Mutational analysis of a minibinder against a Gcp-like domain

The binder covers a mostly helical surface of a Gcp-like domain-containing protein from the Patescibacteria group, together with an adjoining loop. The surface is largely nonpolar, with charged and polar side chains among and around the hydrophobic ones. All structures and mutational effects described here are computed, and none is measured.

Target sequence: MRLAICAQDINSITFRVVTDAGEEHETTVEVQPEGYLQALDQTLKEWKIIPKDLSEVLVVTGPGSFTASRVSTTIGNGLAFAQGIPIRGIENRENLSLGDLLSRSPFEQQTYVLPSYDRPPDITKQKKRNGDKEPD

Starting binder, 83 residues: MKEKFIEAIEIFIEIGEENGKKEFVEKMKKLKEEAKKNFDSNRILLKFLKIIIDDLLKSPFVKVKREKEKEKLKMFFPDNYDN

The predicted pose of the binder on its target:
């Protein structure tokens, strides 16, 4: 089965699976990023799917919020790592459906993927103190 | 599969120790013991990811001192290995 994960909206996450027989299931869960993992676990249980059933992971890497992209990508990477299966990342700037994104297989397959953000993640919480004057 | 999980957990223990993440390290050490004694790949995966995600939500910045660990860092802490 092929699993797609999309969290481009910080208020929800969407999961889609395509079975080897071409059957499709899609669920959107209204949840914040700290709930994404539980939402995935519950969704797979409802579909009666375990991680061992997966043969590929697709993650929509962005654009999206910093936290949503990081957490969803981490989940995808963890699934691929644990099952030893390929993962693909794709930026969905065109706002295509997950069905359309999955139908574009095969793409470049990777060991892991990196998130893509709408803005640089470097929001200054604190400036680097470059107040080092000459040491004694 | 068990061996791969244990190796990944060990790498994350080292990263946590290098960054002073005492609670993260403690949780990963506990998970490592559970994986050795009672391995269930789905349960261990979910616990592993939860520990990582909880840390990402609290403390987004991590530094890694060793080159070989940077790839694992990028996989799970993609933004912060150079800050």
């Amino acid at each position: 089965m092929r699993l797609a994960i999309c969290a481009q909206d910080i208020n929800s996450i969407t999961f889609r699976v395509v079975t080897d027989a071409g059957e499709e299931h899609e669920t959107t869960v209204e949840v914040q990023p700290e709930g994404y993992l539980q939402a995935l676990d519950q969704t797979l249980k409802e579909w009666k799917i375990i991680p061992k059933d997966l043969s590929e992971v697709l993650v929509v890497t962005g654009p999206g919020s910093f936290t949503a992209s990081r957490v969803s990508t981490t989940i995808g990477n963890g699934l691929a790592f644990a099952q030893g299966i390929p993962i693909r990342g794709i930026e969905n700037r065109e706002n295509l459906s997950l069905g359309d994104l999955l139908s574009r297989s095969p793409f470049e397959q990777q060991t892991y993927v990196l998130p893509s953000y709408d803005r640089p993640p470097d929001i200054t919480k604190q400036k680097k103190r470059n107040g080092d004057k000459e040491p004694d | 599969m068990k061996e791969k999980f244990i190796e990944a957990i060990e790498i994350f223990i080292e990263i946590g120790e290098e960054n002073g993440k005492k609670e993260f390290v403690e949780k990963m050490k506990k998970l490592k013991e559970e994986a050795k004694k009672n391995f269930d790949s789905n349960r261990i995966l979910l616990k592993f990811l939860k520990i990582i995600i909880d840390d990402l939500l609290k403390s987004p910045f991590v530094k890694v001192k060793r080159e070989k660990e940077k790839e694992k860092l990028k996989m799970f802490f993609p933004d912060n290995y150079d800050n």

Binder helix 3 lays Leu45, Leu46, Leu49 and Ile53 across a patch that includes target Leu37, Val71, Ile75, Gly78 and Leu79. Helix 1 meets target Phe81 and Ala82, while helix 4 and the following loop reach target Arg70, Asn77, Tyr112 and Pro115. Each trial is compared with the parent, the best design so far.

Trial 1, D79G, retains the parent's predicted affinity. The binder loop gives up the aspartate's salt bridge to target Arg70, its hydrogen bond to Tyr117 and its packing against Phe66 and Tyr117. In exchange, binder Phe76 and Pro78 form backbone hydrogen bonds with target Thr74 and Arg70, respectively, which may offset the loss. The mutation is not kept.

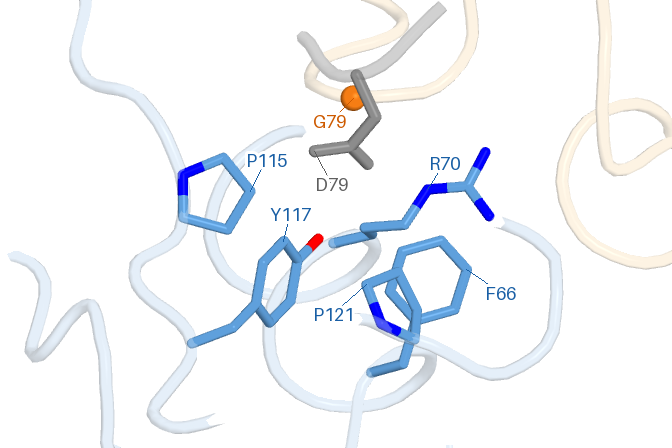
D79G, with the old side chain in gray, the new residue in orange and target Phe66, Arg70, Pro115 and Tyr117 in blue. Here and below, any dashes link polar atoms that lie close in one sampled model; the text goes by what most predictions agree on, which may be fewer bonds.

Trial 2, L56I/P78T, is a neutral change in the model. Binder Ile56 adds target Arg70 to the leucine's contact with Thr74, and binder Thr78 hydrogen-bonds to that arginine. However, the binder shifts, and its Asp79 loses its polar links to target Arg70 and Tyr117. Gains and losses appear to cancel, and the parent stays.

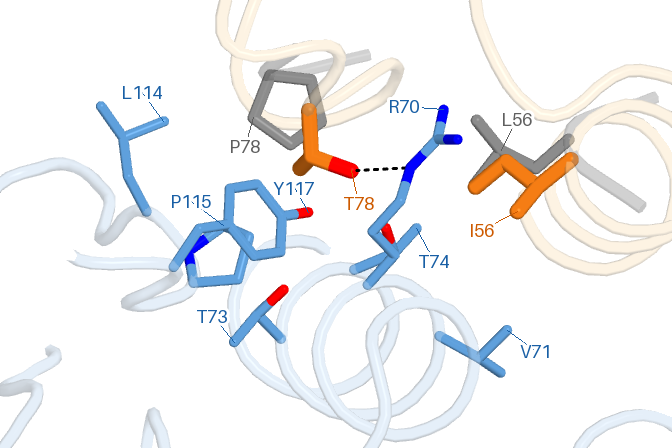
P78T and L56I, shown with target Arg70, Thr74 and Pro115.

In trial 3, M1V/P78I leaves predicted binding about as it was. Binder Met1 rests on target Ala82 and Gln83, and binder Pro78 on target Pro115, whereas their branched replacements only graze the surface in a shifted pose. These contacts seem dispensable in this parent, but neither mutation is adopted.

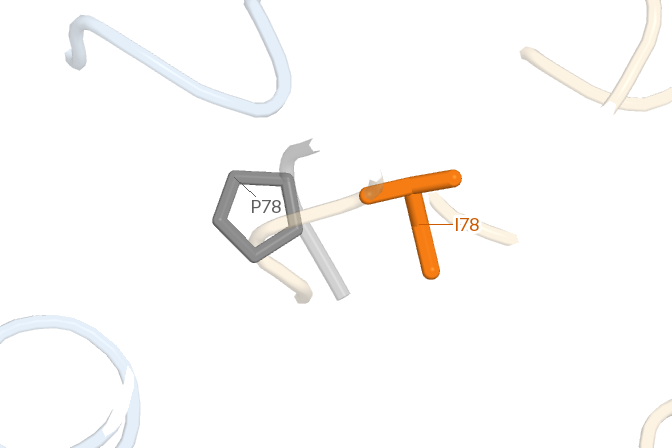
P78I, with the old binder superimposed on the new pose and no target residue near enough to draw.

For trial 4, K4W, the binding outlook is likely negative. The tryptophan in binder helix 1 packs against target Phe81, which the lysine only brushes. Binder Ala8 meanwhile loses Phe81 and binder Phe5 loses target Ala82, suggesting that the bulky ring unsettles its neighbors. The mutation is discarded.

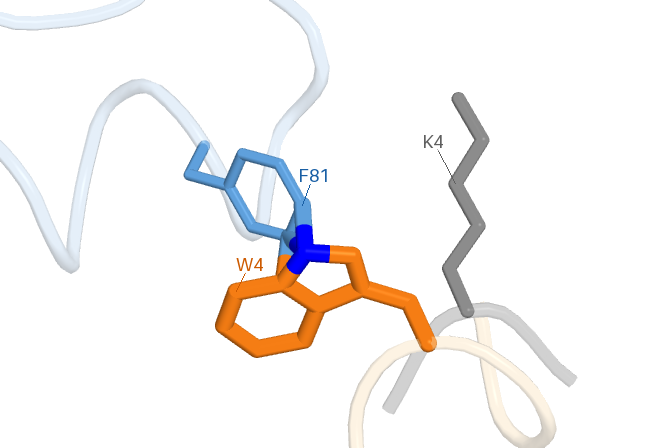
K4W beside target Phe81.

Trial 5, L73V/D79G, yields a greatly improved binder by prediction and becomes the parent. Binder Gly79 again trades the salt bridge for the backbone hydrogen bonds of trial 1, and binder Phe61 now packs against target Phe66. Because D79G alone is neutral, the gain seems to require L73V, either by itself or in combination. Neither leucine nor valine at this helix 4 position contacts the target consistently, so its effect is presumably indirect.

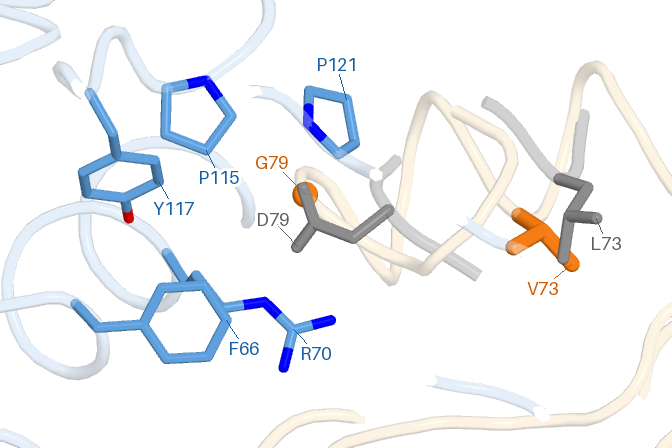
D79G and L73V, shown with target Phe66, Arg70, Pro115 and Tyr117.

Trial 6 sets S41N/F77G against the parent, and the predicted advantage goes to the parent by a wide margin. Binder Asn41 gains a hydrogen bond to target Gln83, while binder Gly77 loses the phenylalanine's faint contact with target Arg70. The binder moves, pulling its Phe5 off target Phe81 and its Leu45 off target Gly78 and Ala82. Either mutation could cause this loss of packing.

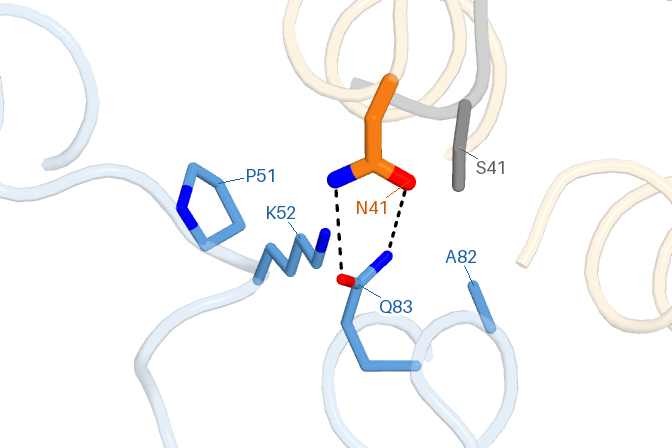
S41N among target Pro51, Lys52, Ala82 and Gln83.

In trial 7, N42E/D82I, predicted affinity is diminished, and the pair is dropped. Position 42 in binder helix 3 still packs against target Pro51, but the glutamate brings a negative charge close to target Asp41. Repulsion is plausible, although an indirect effect of D82I cannot be excluded. Binder position 82 has no stable target contact in either form.

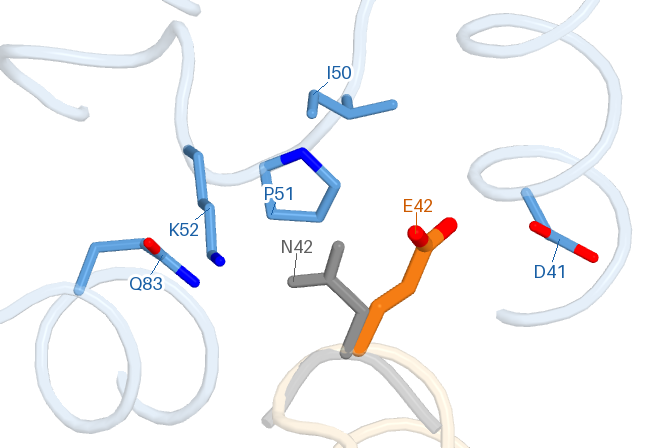
N42E near target Asp41, Ile50 and Pro51.

Trial 8, M1S, is a predicted improvement and supplies the new parent. The methionine at the binder's N-terminus packs against target Ala82, whereas the serine makes no lasting contact. The contacts do not explain the gain, though a small polar residue may suit this chain end.

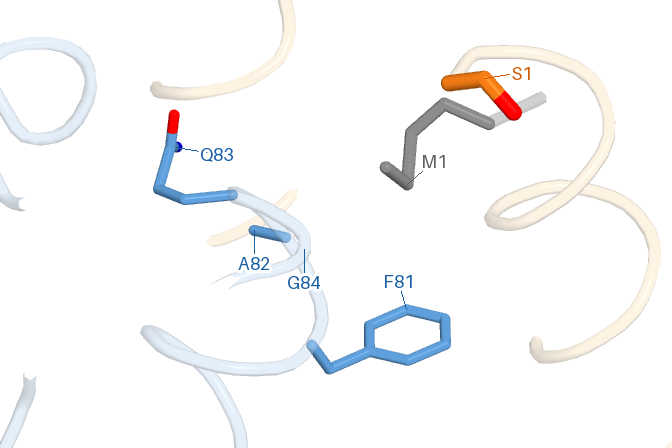
M1S, shown with target Phe81, Ala82, Gln83 and Gly84.

In trial 9, K4Q/E71M sharply reduces modelled binding and is not kept. In this parent, binder Lys4 lies against target Phe81 and hydrogen-bonds to its backbone, while the shorter glutamine scarcely reaches it. Binder Met71 packs against target Tyr112, which the glutamate only skims. Losing the lysine's contacts may outweigh that addition, but the two effects are not separated.

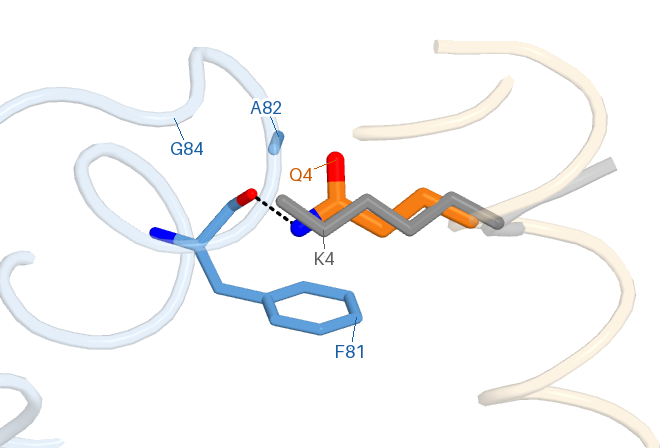
K4Q near target Phe81, Ala82 and Gly84.

Trial 10 applies N42E/D82I to the parent that now carries Ser1, and the binding outlook is likely negative. Binder Glu42 again approaches the like charge of target Asp41, and binder Ile82 makes no persistent contact. Binder Phe61 also leaves target Phe66. The parent is unchanged.

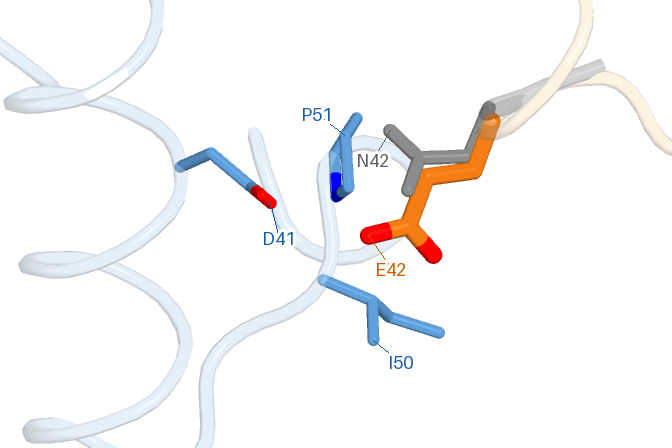
N42E with target Asp41, Ile50 and Pro51.

Trial 11, K74L/M75L, gives a severely impaired binder in the prediction and is rejected. Both leucines in binder helix 4 keep contact with target Tyr112, and the backbone hydrogen bond from binder position 75 to target Asn77 survives. Unlike methionine, however, binder Leu75 does not pack against target Phe81. Binder Phe5, Pro60 and Phe61 also lose target Phe81, Arg70 and Phe66, respectively, so the disturbance extends well beyond the mutated pair.

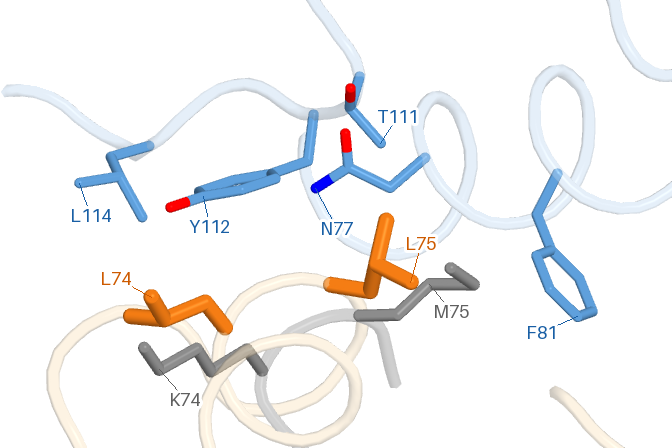
M75L and K74L with target Asn77, Phe81 and Tyr112.

Trial 12 compares N42E alone with the parent, and predicted binding favors the parent, which stays. Packing against target Pro51 persists, and the only notable change is the carboxylate near target Asp41. N42E is therefore sufficient for a loss, and charge repulsion fits all the variants that carry it.

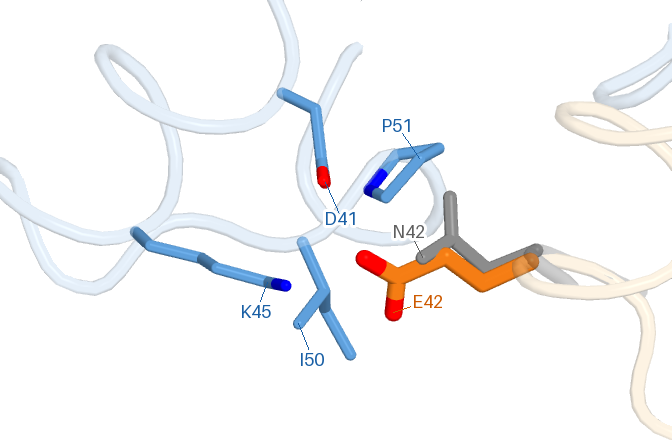
N42E alongside target Asp41, Lys45 and Pro51.

With F5H in trial 13, predicted affinity falls below the parent's. Binder Phe5 packs against both Phe81 and Ala82 of the target, whereas histidine keeps only Ala82. The smaller, more polar ring is probably a poorer partner for the target's phenyl group, and it is not adopted.

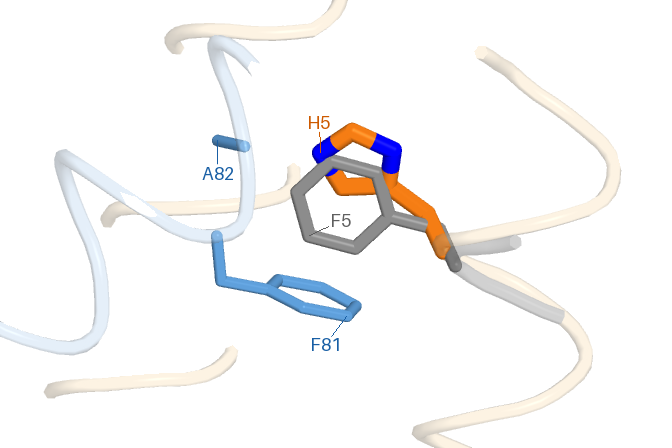
F5H next to target Phe81 and Ala82.

Trial 14, F5H/Y81E, amounts to a neutral change in predicted binding, so the parent stands. Binder His5 again misses target Phe81. In the binder's terminal loop, Tyr81 only grazes target Asp136, and its glutamate replacement has no settled contact. Comparison with trial 13 suggests that Y81E offsets the cost of F5H, although the contacts do not show how.

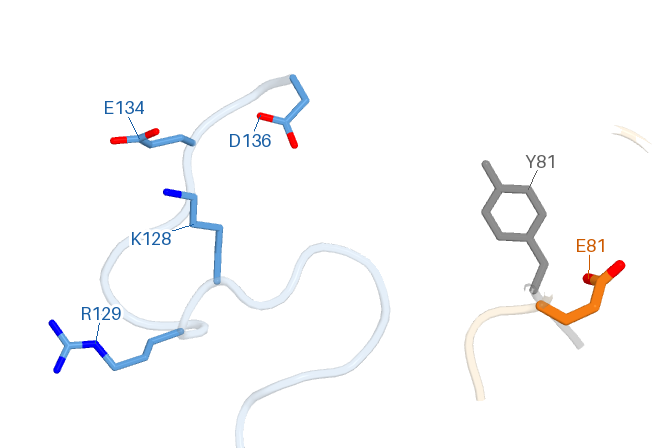
Y81E with target Lys128, Arg129, Glu134 and Asp136.

In trial 15, S59V strongly reduces predicted binding and is discarded. The serine, in the loop after binder helix 3, has no regular target contact, and valine only brushes target Arg70. Binder Glu71 gains a hydrogen bond to target Tyr112, but binder Phe5, Phe61 and Pro78 lose target Phe81, Phe66 and Thr73, respectively. A branched, nonpolar side chain may distort this loop and with it the wider fit.

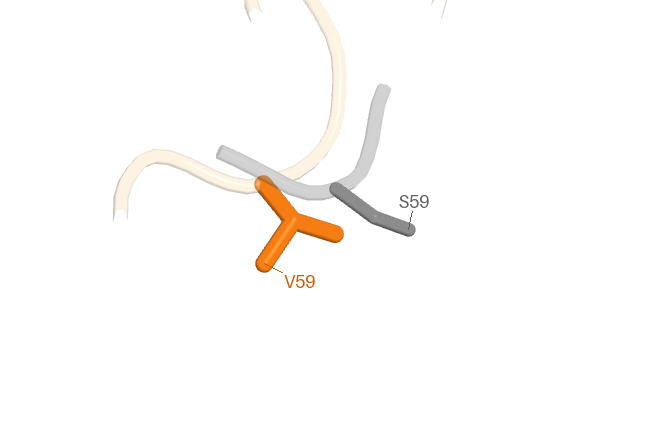
S59V, with no target residue close enough to be shown.

For trial 16, A8M/P78S, the predicted outlook is strongly negative, and neither mutation is kept. Binder Met8 contacts target Phe81 as alanine does, but binder Phe5 loses that ring, possibly through crowding. Binder Ser78 hydrogen-bonds to target Thr74 and Tyr117, yet lacks the proline's backbone hydrogen bond to Arg70 and its packing against Thr73. Either site could account for the decline.

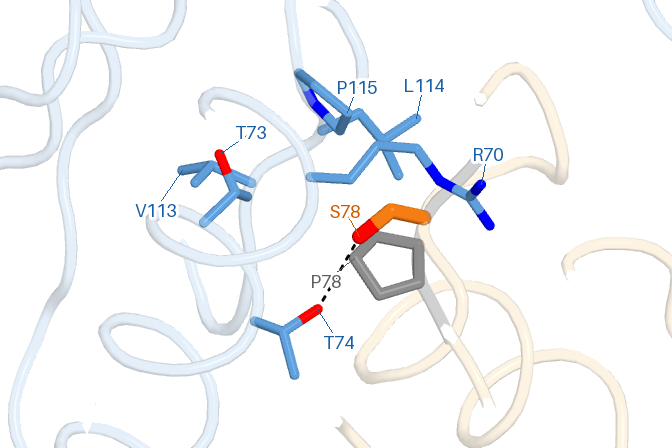
P78S, shown with target Arg70, Thr73, Thr74 and Pro115.

Trial 17, P78G/Y81F, produces a weaker predicted binder and is set aside. Binder Gly78 gives up the proline's hydrogen bond to target Arg70 and its packing against Thr73, Thr74 and Pro115. The binder's new Phe81 settles against target Phe66, Arg70 and Tyr117, while binder Phe61 leaves target Phe66. Added loop flexibility and competition for Phe66 are both possible causes.

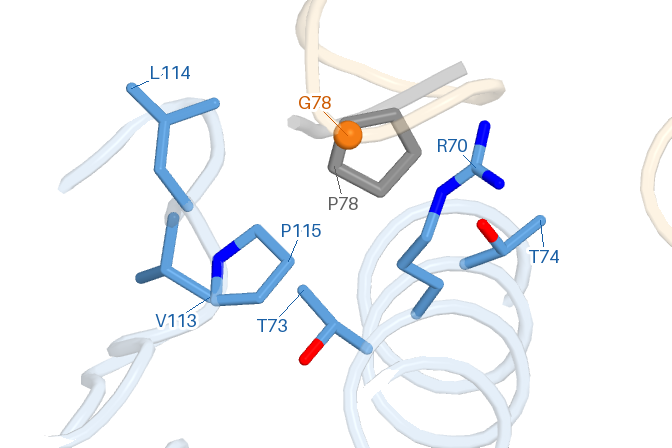
P78G with target Arg70, Thr73, Thr74 and Pro115.

In trial 18, K4R/K63Y against the parent, the modelled advantage lies with the parent, which is retained. Binder Arg4 preserves the lysine's contacts with target Phe81 and adds a hydrogen bond to the backbone of Ala82. Binder loop position 63 stays clear of the target as either residue. The pose nevertheless shifts and binder Phe61 loses target Phe66, an effect that cannot be assigned to either mutation.

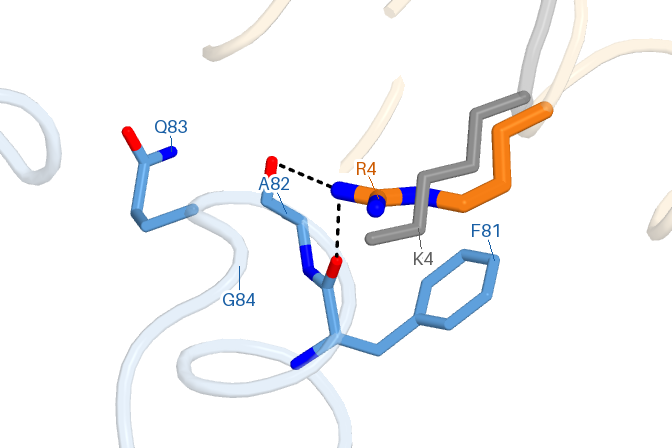
K4R beside target Phe81, Ala82, Gln83 and Gly84.

The best design overall is M1S/L73V/D79G, from trial 8. Its interface is modelled with confidence, and its predicted binding is far better than that of the starting design.

Final binder: SKEKFIEAIEIFIEIGEENGKKEFVEKMKKLKEEAKKNFDSNRILLKFLKIIIDDLLKSPFVKVKREKEKEKVKMFFPGNYDN

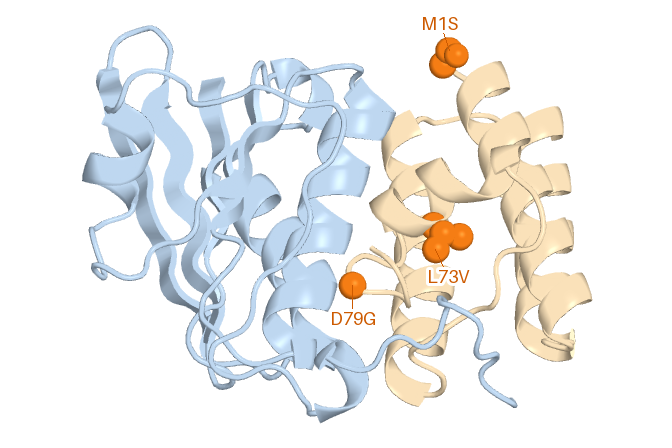
The final complex, with the target in pale blue, the binder in pale orange and the side chains that differ from the start as orange spheres.

The predictions favor a binder that covers the target's nonpolar patch, from Leu37 to Ala82, with aliphatic side chains. Binder Leu45, Leu46, Leu49 and Ile53 fill this role, although no trial varies them. Target Phe81 is best served by binder Lys4, Phe5, Ala8, Met75 and Phe76, which together supply nonpolar packing and a hydrogen bond to its backbone. Toward target Phe66 and Arg70, the favored arrangement has an aromatic ring at binder position 61 and backbone hydrogen bonds from Pro60 and Pro78. It arises with Val73 and Gly79 together and needs no salt bridge from position 79.

The predictions also favor a small polar residue at binder position 1, serine at 59 and neutral asparagine at 42. The changes to avoid are an acid facing target Asp41, tryptophan at binder position 4, valine at 59 and, on its own, histidine at 5. A new local contact is seldom expected to help if it comes at the expense of existing packing on target Phe81 or Phe66.